# Side-chain replacements in a nanobody against a DUF86 domain-containing protein

Target, a DUF86 domain-containing protein: MLESNKQLTYSGDEVIEVLKEIEIILVSLHKIGSYYGTKIQEYGEEKYRHEYERETTRFIDEWGVTHKLANIRKILSGKFDNTLDVDNMDDLEKAMEGLENWSKPINKLER

Starting nanobody, numbered sequentially along the chain: DVQLQASGGGSVQAGGSLRLSCVASQNVDSFKLIGWYRQVPGSQRERVALIDGAGIIYAGSVEGRFTISRDNAKNSIYLQMNNLKPEDSAVYYCRAKNKDIYWGQGTQVTVSS

All structures and outcomes here are computational predictions, and none is a laboratory measurement.

## 1. L33F/I101V

The L33F/I101V candidate is predicted to bind worse than the starting design, which remains the incumbent. Originally, L33 in CDR1 rests against target E93, and I101 in CDR3 against target N88. With a bulkier ring at the first position and a shorter side chain at the second, the nanobody cannot be placed reliably on the target. Either replacement could be responsible.

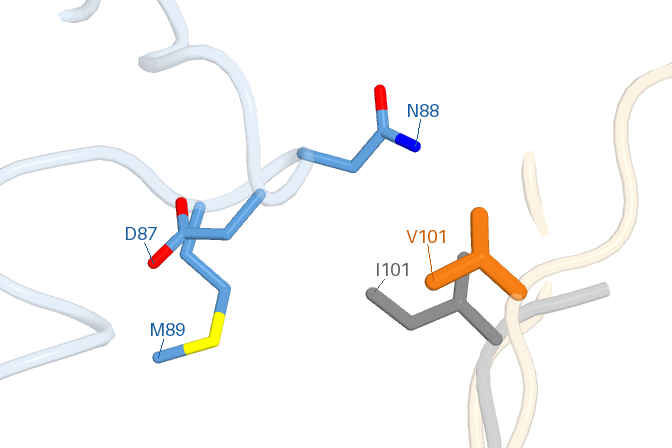
I101V beside target D87, N88 and M89, with the old side chain in gray, the new one in orange and target residues in blue. Only one of the repeated predictions is pictured each time, with dashes for its possible hydrogen bonds; the text counts only contacts that most of the models share.

## 2. I57V

I57V in CDR2 is computed to be unfavorable and is not kept. Isoleucine lies against R73 on a target helix, whereas valine, one carbon shorter, only grazes R73 and nearby S77. The carbon chain of an arginine offers a surface for nonpolar packing, and valine probably lacks the reach to use it.

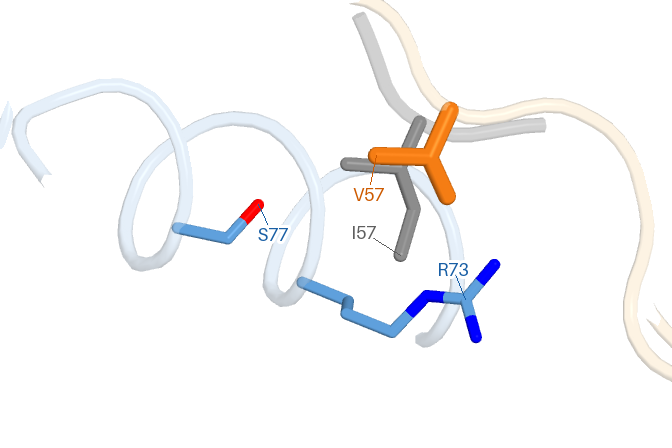
I57V with target R73 and S77.

## 3. I57M

The calculation favors I57M, and this candidate becomes the incumbent. Methionine keeps the contact with target R73, and its longer, unbranched side chain may adapt more easily to the helix surface. Elsewhere, framework Y37 gains a hydrogen bond to target E93, while framework E63 loses its salt bridge with target K74. The gain may therefore owe as much to a small shift of the interface as to methionine itself.

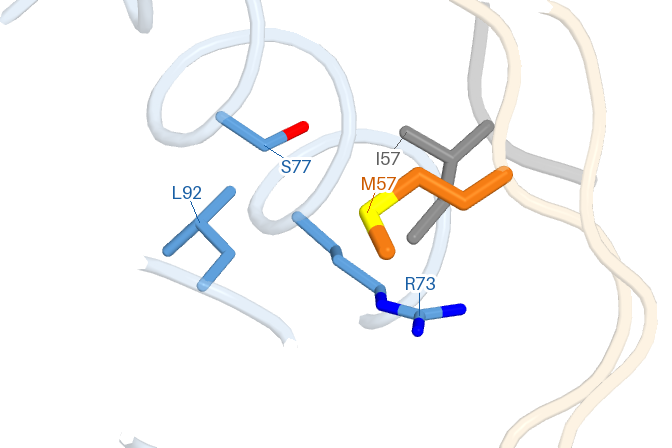
I57M with target R73, S77 and L92.

## 4. R95I

R95I in CDR3 has a strongly negative predicted effect, and the incumbent stands. The arginine donates a hydrogen bond to the backbone of target N88 and forms a salt bridge with target E93, linking a loop and a helix. Isoleucine can do neither, and no dependable binding orientation emerges, which suggests that R95 anchors the complex.

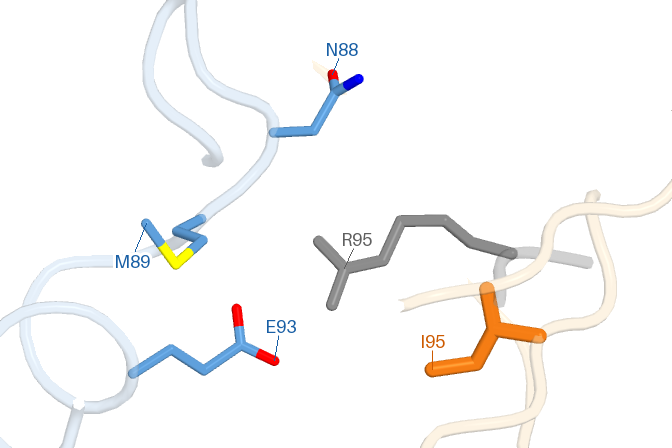
R95I with target N88, M89 and E93.

## 5. K32L/D52A

K32L/D52A is disfavored by the calculation and is dropped. Neither lysine nor leucine at CDR1 position 32 makes lasting contact with the target here. In CDR2, alanine gives up the salt bridge from D52 to target R73, leaving a backbone hydrogen bond, although binder E63 regains its pairing with target K74. The lost charge at 52 is the likelier cause, but the candidate does not separate the two replacements.

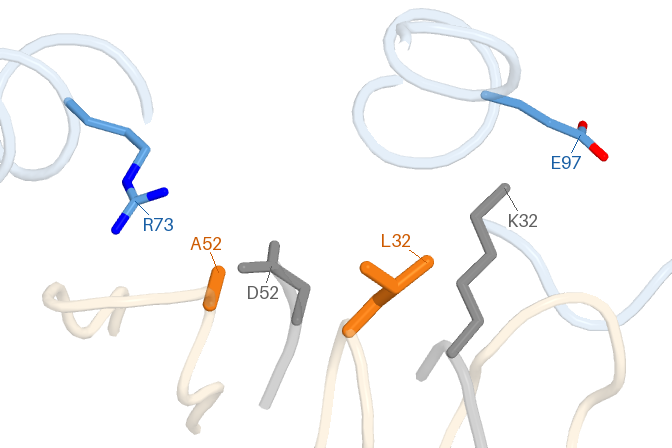
D52A and K32L with target R73 and E97.

## 6. A54V/I56T

With A54V/I56T in CDR2, the nanobody is predicted to bind better, and both replacements are carried forward. Valine reaches target T66, where alanine had no persistent contact. Threonine sits at the edge of the interface, brushing target R73 much as isoleucine did, and now also K74.

Beyond these positions, binder Y58 settles against target K74, binder G60 forms a backbone-to-backbone hydrogen bond with target G78, and binder E63 pairs with K74. The hydrogen bond from binder Y37 to target E93 is lost. The benefit may come from a better seating of this whole segment along the helix.

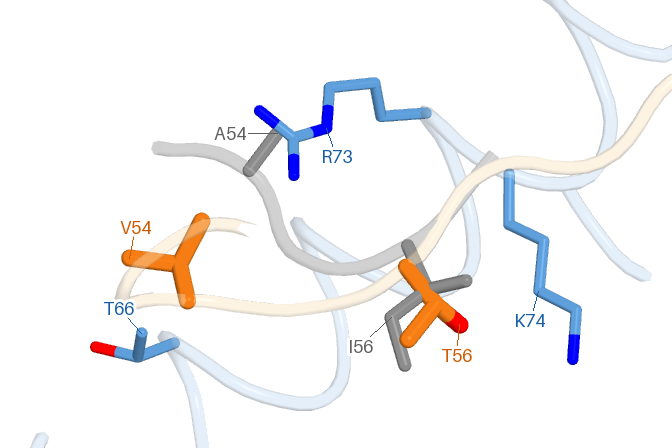
A54V and I56T with target T66, R73 and K74, the old binder laid onto the new pose.

## 7. G55D/T56W/M57Y

G55D/T56W/M57Y is predicted to bind much more weakly than the incumbent and is discarded. Locally the chemistry looks suitable: D55 forms a salt bridge with target R73, which glycine only skimmed, and Y57 adds a hydrogen bond to its packing against the same arginine. W56 finds no stable partner.

However, binder D52 loses its own salt bridge with R73, and the contacts of binder Y58 and G60 with the helix disappear. Three larger side chains in a row may displace CDR2, so that the new interactions come at the expense of established ones.

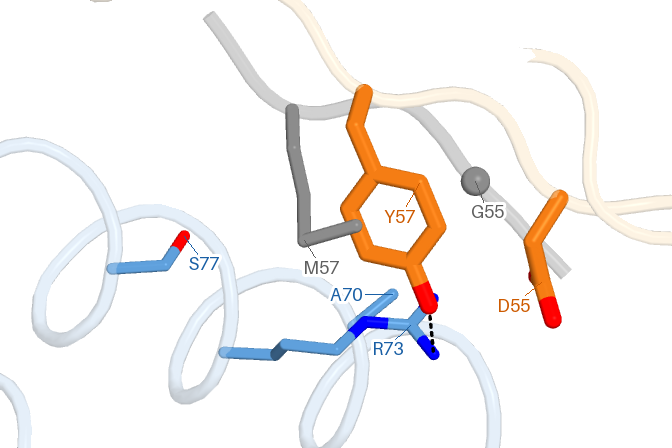
M57Y and G55D with target A70, R73 and S77.

## 8. D52N/Y58F

The predicted effect of D52N/Y58F in CDR2 is negative, so the incumbent is retained. Asparagine resembles aspartate in shape but is neutral, and the salt bridge with target R73 becomes an ordinary hydrogen bond. Phenylalanine does not maintain tyrosine's contact with target K74, and binder G60 loses its backbone bond to target G78. New contacts from binder Y37 and L50 to target E93, and from binder E63 to K74, evidently do not compensate. Either replacement, or both, may account for the decline.

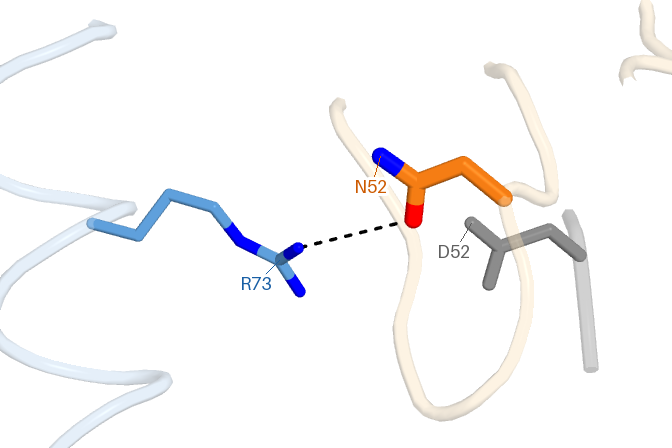
D52N with target R73, the old binder laid onto the new pose.

## 9. G55R/T56I

G55R/T56I leaves predicted binding essentially unchanged and is not adopted. R55 lies against target R73 and M96, at the price of bringing two positive charges together, while I56 stays peripheral. Binder D52 and M57 lose their hold on R73, and binder Y58 leaves target K74. In exchange, framework Y37 bonds to target E93, and framework R47 packs against target D90 and E93. These gains and losses may roughly cancel.

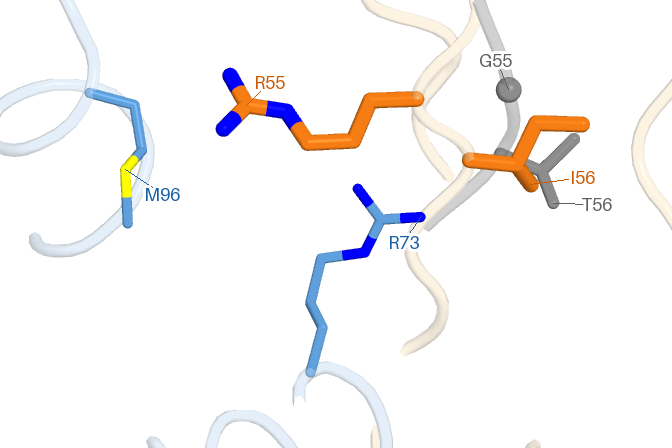
G55R and T56I with target R73 and M96.

## 10. L33D

L33D in CDR1 is computed to be favorable and gives a new incumbent. Leucine by now makes only glancing contact with target E93. Aspartate places a negative charge near that glutamate, which would ordinarily be repulsive, so the direct contact does not explain the result. The benefit may be indirect, since binder K32 gains a salt bridge with target E97 and binder K97 gains one with E93.

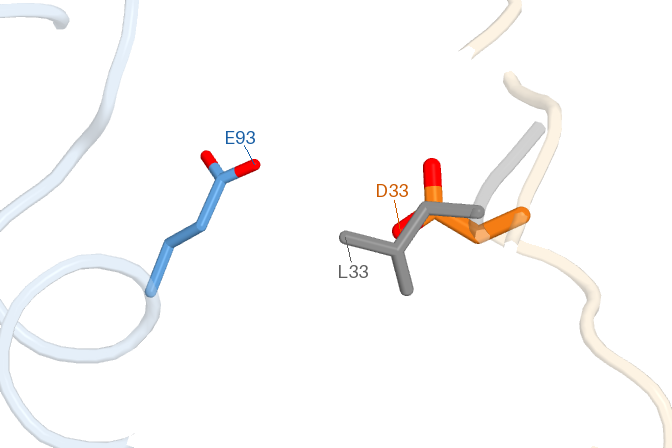
L33D with target E93.

## 11. K32S/D33Y/I34M

K32S/D33Y/I34M in CDR1 is predicted to bind more tightly, and all three replacements enter the incumbent. Tyrosine removes the like-charge pairing with target E93, laying its ring against the glutamate and forming a hydrogen bond with it. Serine gives up the salt bridge from K32 to target E97, and position 34 has no sustained target contact before or after.

Binder Y37 also bonds to E93, binder R47 adds a backbone hydrogen bond with target N82, and binder K97 moves from E93 to target M89. Y33 is a plausible source of the gain, though its contribution is not isolated.

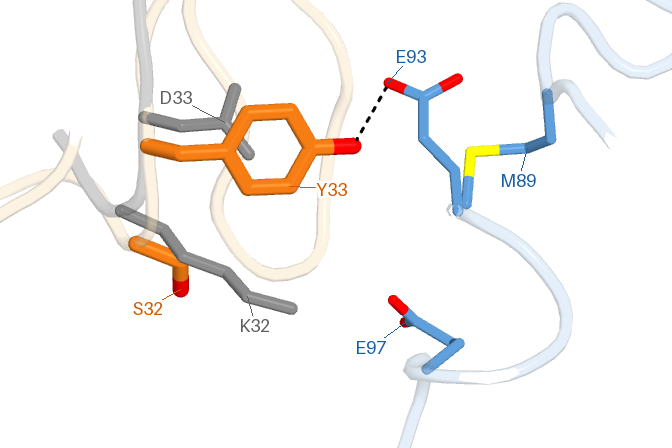
D33Y and K32S with target M89, E93 and E97.

## 12. V54A

Reverting CDR2 position 54 with V54A is computed to be neutral, and valine stays. Alanine loses the contact with target T66 and only lightly meets target A70 and R73. The T66 contact thus appears dispensable in this background, which cautions against crediting valine alone for the gain in candidate 6.

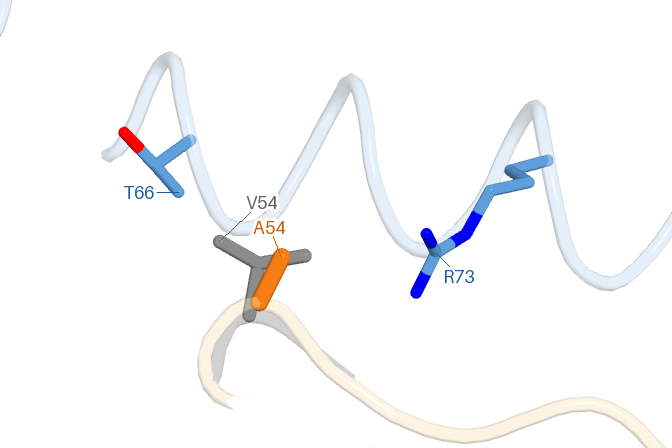
V54A with target T66 and R73.

## 13. Y33W/Y58V/R95Y

The calculation strongly disfavors Y33W/Y58V/R95Y, and the incumbent is unchanged. W33 lies against target R73 instead of bonding to E93. V58 is only in marginal contact with target K74 and G78. Y95 can hydrogen-bond to target E93, but reproduces neither arginine's salt bridge nor its bond to the N88 backbone.

Binder Y37 also loses E93, and binder K97 and I101 lose target M89. Removing R95 could explain much of the decline, given candidate 4, but the other replacements may add to it.

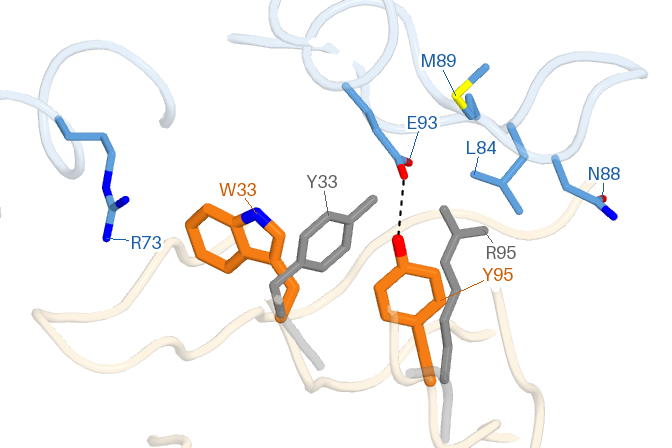
R95Y and Y33W with target R73, L84, N88, M89 and E93.

## 14. M57I

M57I makes no appreciable difference to predicted binding, so methionine is retained. Both side chains rest against target R73 and S77, and isoleucine also reaches K74. The advantage of methionine in candidate 3 therefore seems to depend on its surroundings: in the present background, either nonpolar residue serves.

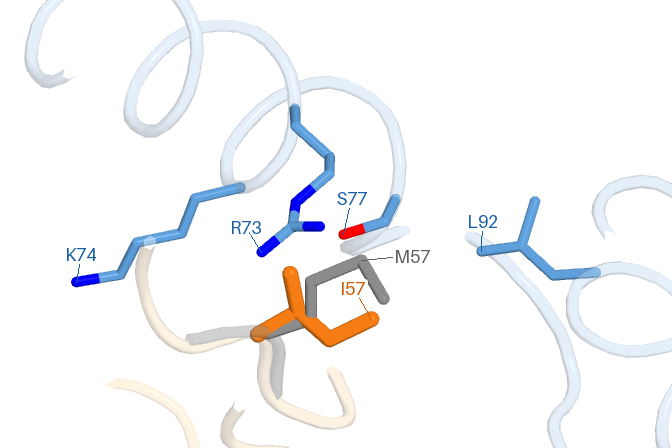
M57I with target R73, K74, S77 and L92.

## 15. R95H

R95H is predicted to bind far worse and is rejected. Histidine is shorter than arginine and mostly uncharged at neutral pH. It scarcely reaches target E93 and makes no bond to the N88 backbone. Binder K97 and I101 again lose target M89, and binder R47 loses a backbone hydrogen bond with target N82. Together with the isoleucine and tyrosine variants, this suggests that the site needs arginine's combination of length, charge and hydrogen-bond donors.

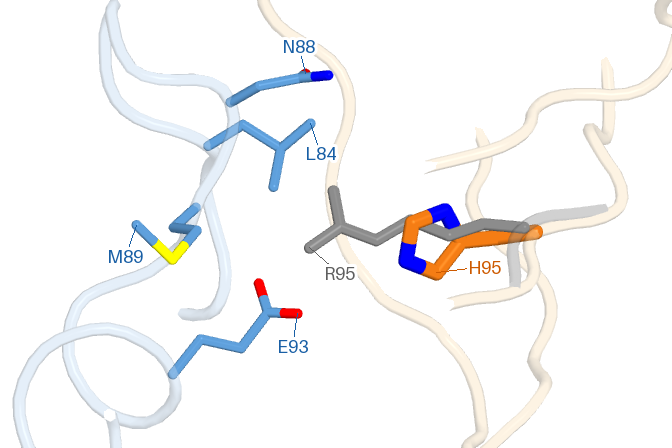
R95H with target L84, N88, M89 and E93.

## 16. D52K

The charge reversal D52K is computed to be unfavorable and is not carried forward. Lysine lies along target R73, with a backbone hydrogen bond, but cannot form aspartate's salt bridge. This single replacement supports the inference from the alanine and asparagine candidates that a negative charge suits position 52.

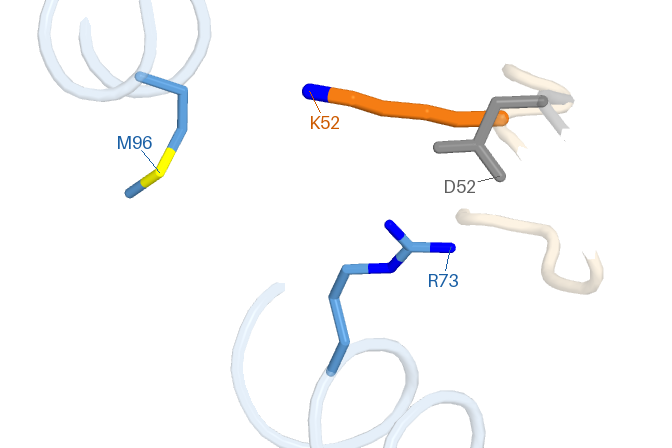
D52K with target R73 and M96.

## 17. M57I/K97R

For M57I/K97R the predicted effect is negative, and the incumbent holds. I57 preserves the packing against target R73 and S77. In CDR3, binder R97 forms salt bridges with both target E93 and E97, but gives up lysine's contact with target M89. Binder Y37 loses its bond to E93, binder R47 a backbone bond with target N82, and binder I101 its contact with target N88.

Because M57I alone is neutral on the same incumbent, K97R is the probable cause. Its additional salt bridge may come at the cost of the surrounding fit.

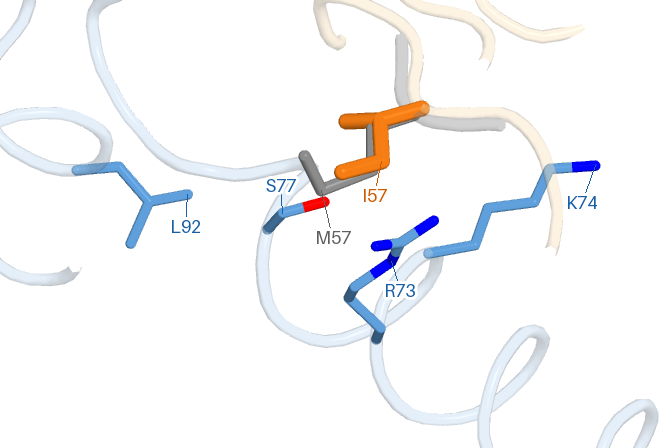
M57I with target R73, K74, S77 and L92.

## The final design and what the target favors

The best design overall is candidate 11, which differs from the start by K32S/L33Y/I34M/A54V/I56T/I57M. It is predicted to bind far better than the starting nanobody, with a confidently modelled interface.

Final sequence: DVQLQASGGGSVQAGGSLRLSCVASQNVDSFSYMGWYRQVPGSQRERVALIDGVGTMYAGSVEGRFTISRDNAKNSIYLQMNNLKPEDSAVYYCRAKNKDIYWGQGTQVTVSS

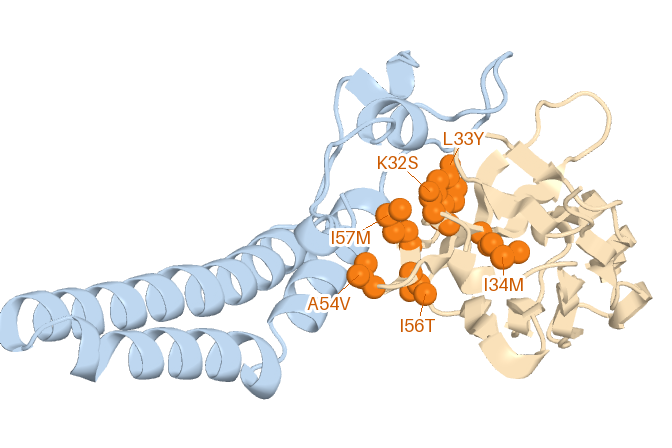
The whole final complex, with the target in pale blue, the binder in pale orange and the side chains that differ from the start as orange spheres.

The predictions most clearly favor arginine at binder position 95, where it joins target E93 to the N88 backbone. Around it, binder Y33 and Y37 hydrogen-bond to E93, binder K97 pairs with target E97 and rests against M89, and binder I101 covers target N88 and M89. Position 33 appears more tolerant than 95, since even aspartate is preferred there to leucine.

Along the target helix bearing R73, the predictions favor aspartate at binder position 52 and a nonpolar side chain longer than valine at 57, either methionine or isoleucine. Binder Y58 against target K74 and the backbone bond from binder G60 to target G78 extend this surface, while position 54 accepts valine or alanine. The framework holds the target loop through Q44 against T83, R47 bonding to N82 and D90, and Y37, R45 and W103 around L84. None of these framework residues is varied, so their importance is inferred from contacts alone.

The calculations argue against replacing R95, removing the negative charge at 52, enlarging positions 55 to 57 together and, probably, placing arginine at 97. They do not reliably reward an added salt bridge when it displaces neighboring contacts.